The starting design is a 120-residue nanobody that sits against strands and neighbouring loops of the thiamine biosynthesis protein ThiS from Gemmatimonadota. All structures and binding outcomes here are computer predictions, not measurements.

Target sequence: MGLGRSGGGGPEDPGGVTEAMKDETIDITVNGKQRAVPRDASLLELLQSLELDPRAVVVEHNRAIVRRPALGRVKVAAGDAVELVHFVGGG

Starting nanobody: EVQLLESGGGEVQPGGSLRLSCAASGFTFSNSYMSWYRQAPGKQREWVSVISSSGSTNYAESVKGRFTISRDNAKNTLYLQMSSLRAEDTAVYYCARLEIIQDPNTKPSWGQGTLVTVKP

This is the structural model for those sequences.
């Protein structure tokens, strides 16, 4: 018999698990390279996922430097550009 | 070869102003993240200010409102305008190019420093 999956259809089902899984990550650019990150991730969570100490990094999000106390409040969105720059001589 | 050469330091009275310059060569200045650091006698080097390649800036709390970082990409020159100078601003000031994480062509680089002395 056919392998049709009526009702449990492919990834195009807008109410299905496939669309929810697409919404779990977004793509951003980090230092010029595309990276998938969780939806609603903060800049602080991004640094943690890269194992970077926020005291030793300058973060520029969409051409604005984000100060360390704000890193947990700034969320990334699909297509965002993030530059990460190492503090020389301490953070 | 990366070269950073600071100038503009000198002796000034409290409340005075100075403008520091840093002439840069040996790299694409317009793509760089540039910073000023300072080191007072007997103290650790501390960060003062940063300017991104796009011109976004940030400052240490101790200098915010008194110091202004700027850049002239056509002249490959970084500036620090200092005003309302205080005795605690006495230090050797260093120009630095910061390392962009995951870009080995941006190894950190330092100038030789220029001395600023704030004395009555």

Numbering runs sequentially along each chain, not by an antibody scheme. The binder's CDR1 and CDR2 loops gather around target Glu60 and Ile65, CDR3 runs alongside target Leu84 to His86, and the framework meets target Phe87 and Val88.

Binder Tyr33 hydrogen-bonds to target Glu60 and rests on Val85, while binder Tyr59 only grazes target Arg67. Is Y33D+Y59M deleterious to binding? Yes, it is predicted to be severely so, and no reliable complex emerges. Placing a negative charge beside Glu60 is a plausible cause, though the two swaps are not tested separately.

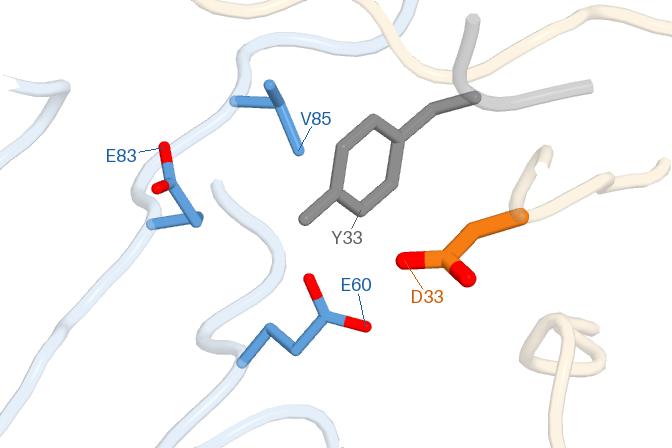
Y33D beside target Glu60, Glu83 and Val85, with the old side chain gray, the new one orange and the target's residues blue. Throughout, dashed lines are the polar contacts of just the one model drawn; the description keeps to bonds found in a majority of the models.

Binder Asn58, in CDR2, lies against target Ile65 and Arg67. Can I order N58I without worrying about losing binding? Yes, binding is expected to improve, and this becomes the running best. Isoleucine keeps the same neighbours, and its nonpolar surface probably better suits Ile65 and the hydrocarbon stem of Arg67.

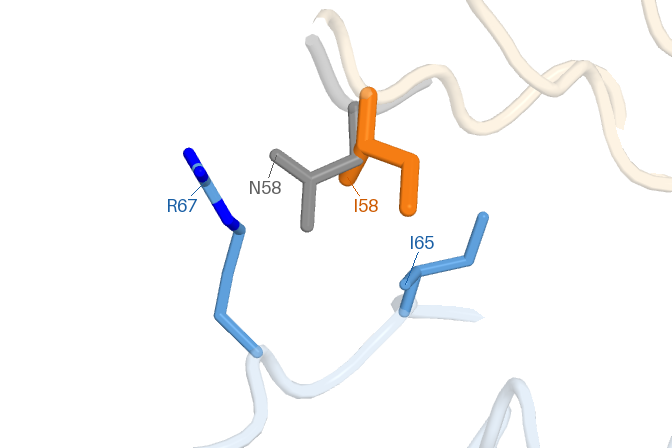
N58I beside target Ile65 and Arg67.

Binder Tyr33 now touches target Glu83 as well as Glu60 and Val85. Does Y33R improve binding? No, predicted binding is far worse, with no dependable placement on the target. Arginine looks attractive beside glutamates, but it may be a poor replacement for a flat ring lying on valine.

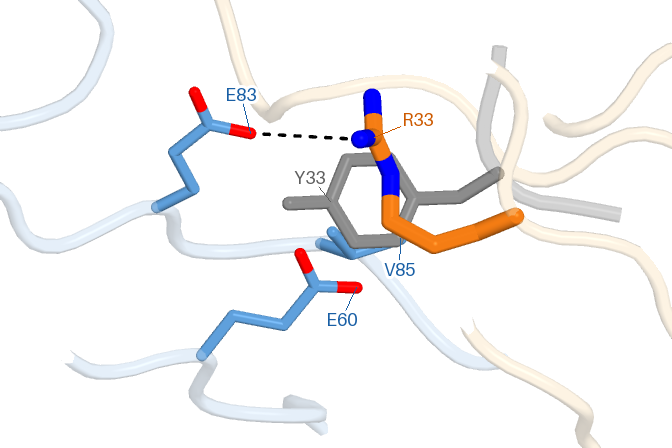
Y33R near target Glu60, Glu83 and Val85.

Y33F removes only the hydroxyl through which binder Tyr33 bonds to target Glu60. Can this variant out-bind the running best? Yes, it is predicted to, and the swap is kept alongside N58I. Phenylalanine still covers target Glu60, Glu83 and Val85, and adds Val58. The ring's fit evidently matters more here than the hydrogen bond.

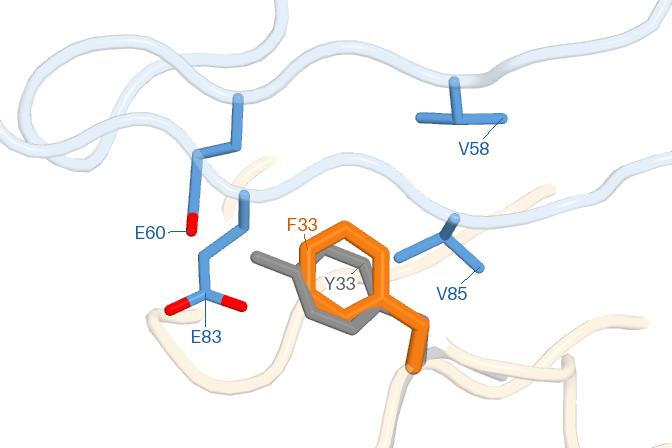
Y33F among target Val58, Glu60, Glu83 and Val85.

Binder Ser52, in CDR2, hydrogen-bonds to target Glu60 and touches Ile65. So if I introduce S52Y, does binding go down? Yes, predicted binding drops sharply, and the nanobody finds no convincing position. Tyrosine also has a hydroxyl, but carries it on a ring that is probably too bulky for this space.

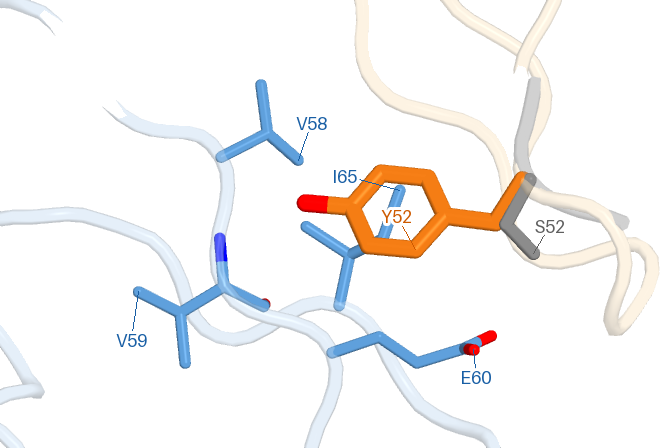
S52Y laid onto the earlier design's pose, with target Val58, Val59, Glu60 and Ile65.

Nearby, binder Ser56 contacts target Ala64 and Ile65 and hydrogen-bonds to the Ile65 backbone. Is S56T deleterious? Yes, the predicted loss is large. Threonine still touches Ile65 but leaves Ala64, and its hydrogen bond moves to the backbone of target Arg63. One added methyl group seems enough to disturb a close fit.

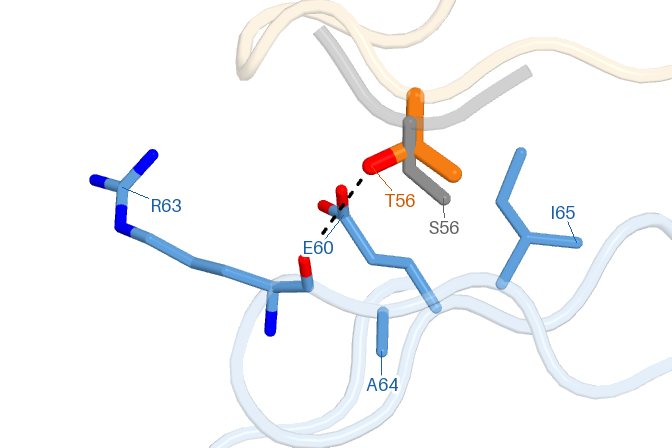
S56T with target Glu60, Arg63, Ala64 and Ile65.

In CDR3, binder Glu99 pairs backbone to backbone with target His86, and binder Ile100 leans on target Asn31. Can I order E99P+I100M without losing binding? Yes, binding is expected to improve greatly, and both swaps join the running best. Pro99 keeps the backbone bond and also rests against His86, while Met100 stays on Asn31. Binder Ile101 trades a backbone hydrogen bond to Asn31 for one to His86, and binder Gln102 now touches and bonds to Asn31. Proline may stiffen the loop in a useful shape, but neither swap can be credited alone.

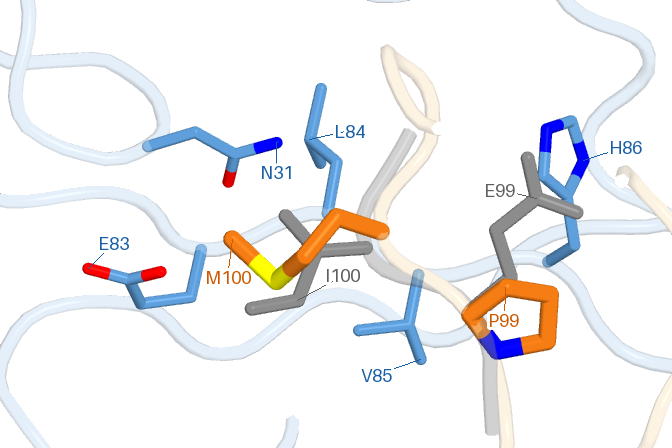
E99P+I100M with target Asn31 and Glu83 through His86.

Binder Ser54, in CDR2, hydrogen-bonds to target Glu60 and touches Arg63. Does S54N improve binding? No, it is roughly neutral in the prediction, so serine stays. Asparagine touches and bonds to both residues, but the added interactions may only repay the cost of stripping water from its amide.

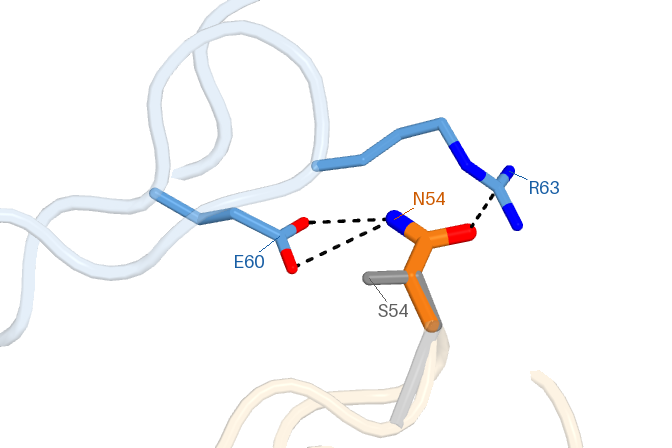
S54N beside target Glu60 and Arg63.

Binder Ser52 engages target Glu60 and Ile65, while binder Thr106, in CDR3, rests on target His86. Can the S52G+T106R variant out-bind the running best? No, it is predicted to fall short. Arg106 still meets His86, but Gly52 hardly reaches its neighbours, and binder Ser56 redirects its hydrogen bond from the Ile65 backbone to Glu60. Losing the Ser52 hydroxyl may be the cost, though T106R could contribute.

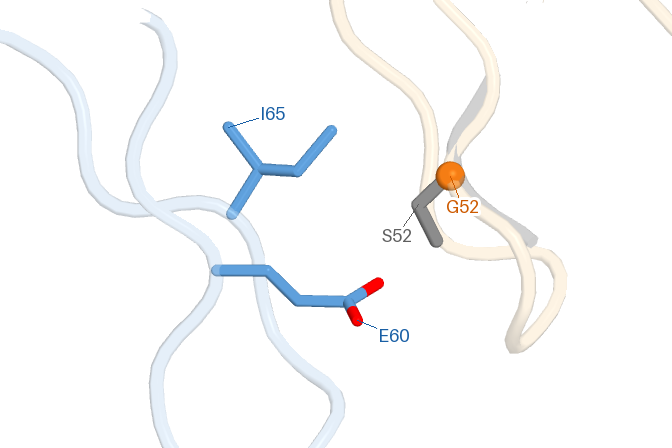
S52G beside target Glu60 and Ile65.

With CDR3 altered, binder Ser52 still bonds to target Glu60 and lies against Ile65. So if I introduce S52Y in this background, does binding go down? Yes, computed binding again falls steeply, without a trustworthy complex. Changes in another loop apparently make no extra room here.

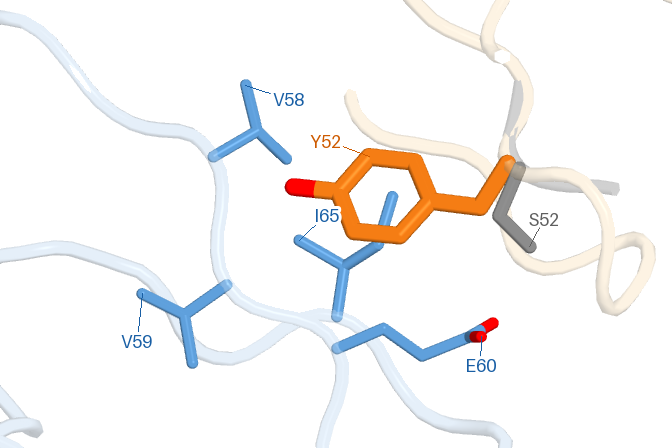
S52Y overlaid on the earlier design's pose, near target Val58, Val59, Glu60 and Ile65.

Binder Leu98, in CDR3, sits against target Val85. Is L98S deleterious? Yes, it is predicted to be very damaging. Serine still touches Val85 and gains a hydrogen bond to the target His86 backbone, while binder Met100 and Trp110 pick up contacts. However, binder Ile101 shifts its backbone bond from His86 back to target Asn31, and binder Gln102 loses its bond to Asn31. Leucine's nonpolar bulk probably supports the arrangement of the whole loop.

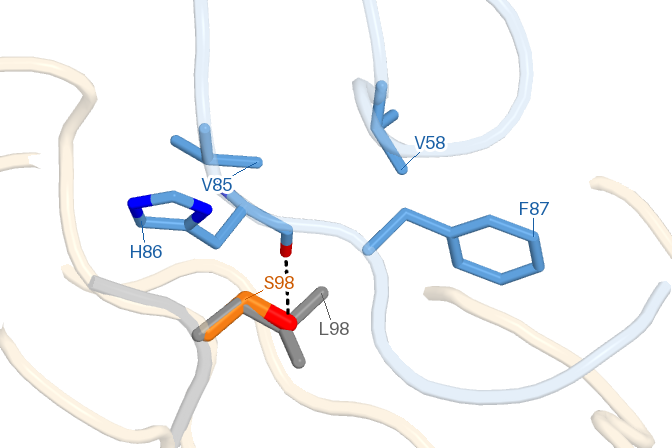
L98S with target Val58, Val85, His86 and Phe87.

Binder Thr57, in CDR2, only brushes target Ile65. Can I order T57V without worrying? Yes, binding is expected to hold steady, although the swap is not carried forward. Valine is similar in size and just as marginal a contact, which likely explains the tie.

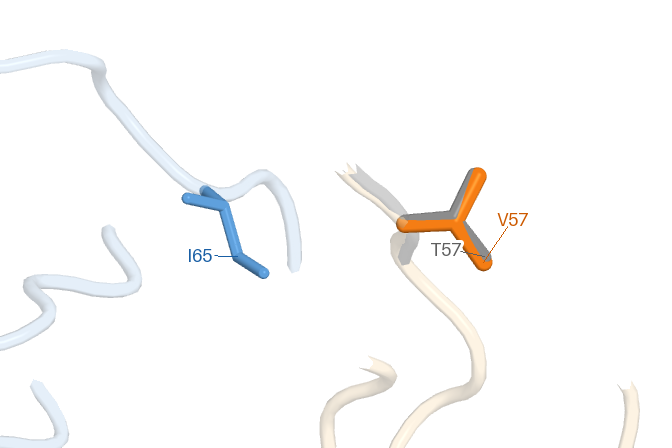
T57V near target Ile65.

L98P replaces the binder leucine that rests on target Val85. Does it improve binding? No, it makes predicted binding much worse, and no credible bound arrangement appears. Proline lacks leucine's reach and restricts the backbone, so it may both weaken packing and distort the loop.

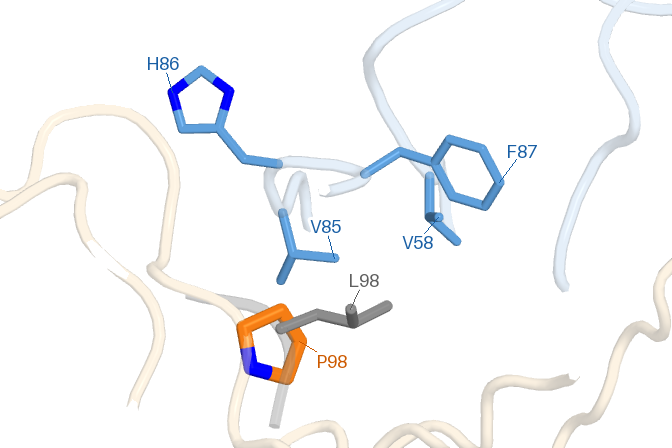
L98P with target Val58, Val85, His86 and Phe87.

Binder Gln102 touches and hydrogen-bonds to target Asn31. Can the Q102L variant out-bind the running best? No, its modelled binding is weaker. Leucine makes no lasting target contact, and binder Ile101 loses its backbone bond to target His86. The pairing of two amide side chains probably helps anchor this stretch of CDR3.

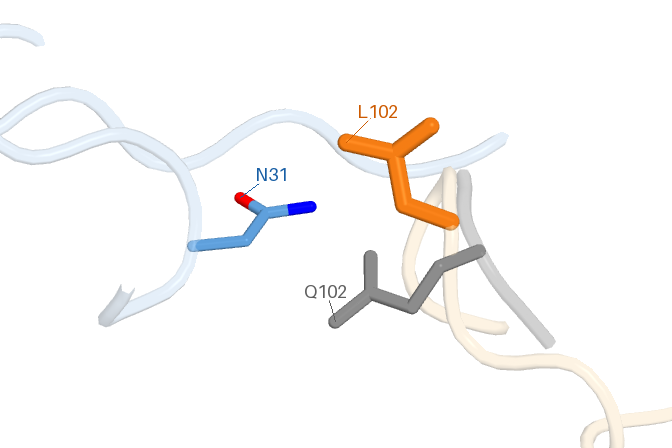
Q102L near target Asn31.

Binder Ser52 meets target Glu60 and Ile65, and binder Thr106 meets target His86. So if I introduce S52R+T106S, does binding go down? Yes, the predicted drop is large, and the complex cannot be placed with confidence. Crowding at position 52 may outweigh any attraction between arginine and Glu60, consistent with the tyrosine variants, but the effect of T106S is not isolated.

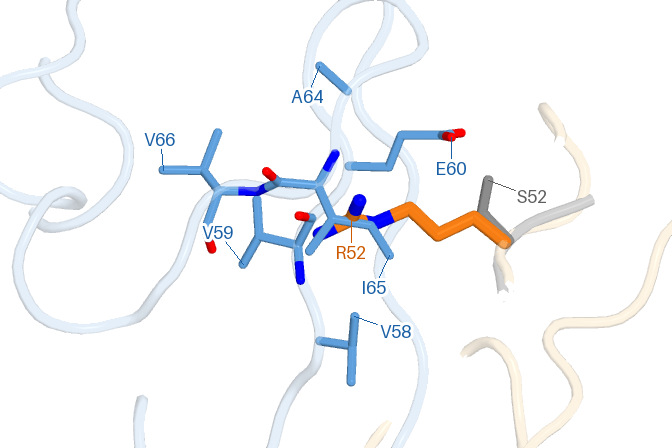
S52R laid onto the earlier design's pose, with target Val58 through Glu60 and Ala64 through Val66.

Binder Phe33 covers target Val58, Glu60, Glu83 and Val85, while binder Ser54 bonds to target Glu60 and touches Arg63. Is F33V+S54D deleterious? Yes, strongly so in the prediction. Val33 no longer reaches Val58 or Glu83, and Asp54 touches target Arg63 and Ala64 without bonding to Glu60. Binder Ser52 also loses its Glu60 bond, though binder Ser53 takes up bonding there. Reduced packing and repulsion between acids could both contribute.

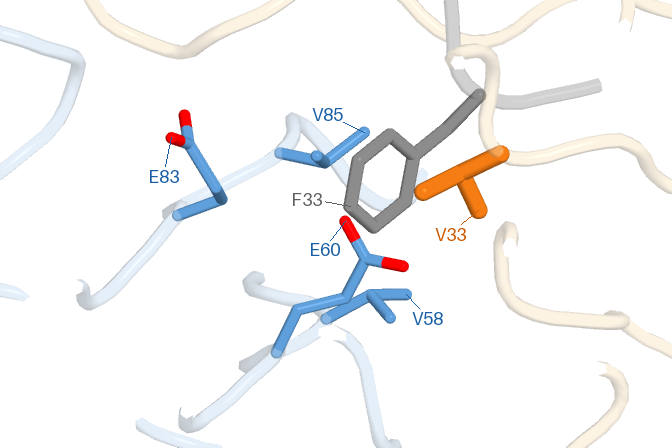
F33V among target Val58, Glu60, Glu83 and Val85.

Binder Ser52 bonds to target Glu60, and binder Ile58 lies on target Ile65 and Arg67. Can I order S52G+I58H without losing binding? No, binding is expected to drop a long way. His58 keeps both neighbours and adds a hydrogen bond to Arg67, but Gly52 makes little contact, and binder Ser56 again leaves the Ile65 backbone for Glu60. The missing hydroxyl and a more polar residue at 58 may share the blame.

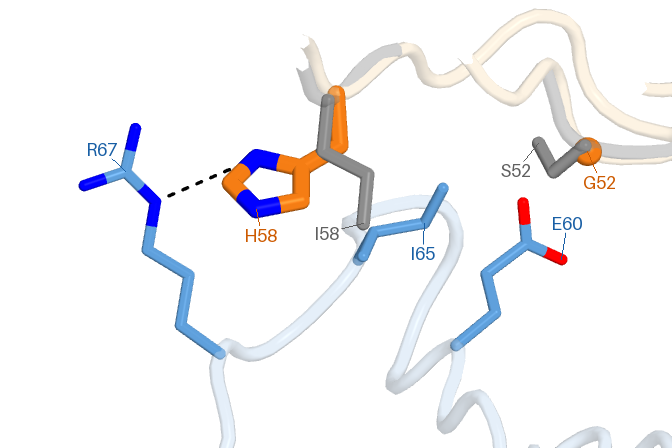
S52G+I58H with target Glu60, Ile65 and Arg67.

The overall best design carries Y33F+N58I+E99P+I100M. It is predicted to bind far better than the start, with a confidently modelled interface.

Final nanobody: EVQLLESGGGEVQPGGSLRLSCAASGFTFSNSFMSWYRQAPGKQREWVSVISSSGSTIYAESVKGRFTISRDNAKNTLYLQMSSLRAEDTAVYYCARLPMIQDPNTKPSWGQGTLVTVKP

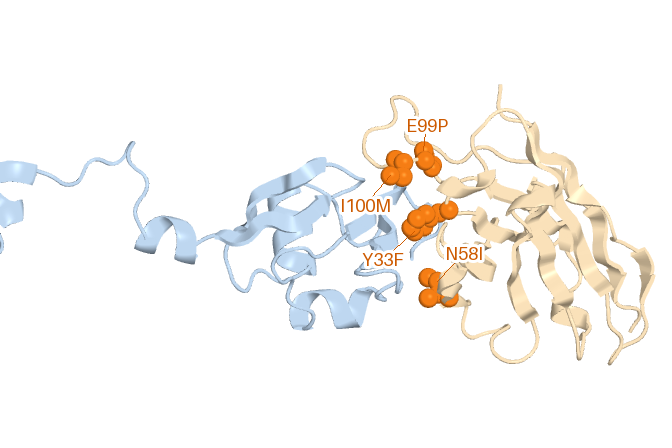
The whole final complex, with the target pale blue, the binder pale orange and side chains that differ from the start as orange spheres.

Against this face of ThiS, the predictions favor nonpolar packing around small, well-placed hydrogen-bond donors. Binder position 33 does best with phenylalanine over target Val58 and Val85, and position 58 with isoleucine against target Ile65 and Arg67. Binder positions 52 and 56 favor serine, bonding to target Glu60 and the Ile65 backbone respectively, while 54 also accepts asparagine and 57 accepts valine.

In CDR3, the predictions favor Leu98 on target Val85, Pro99 and Met100 as a pair, and Gln102 bonding to target Asn31, with the loop's backbone paired to target Leu84 and His86. They argue against charge at binder position 33, extra bulk at 52 or 56, serine or proline at 98, and leucine at 102. An added hydrogen bond is not enough by itself to improve predicted binding, so judge each swap by the fit it preserves as well.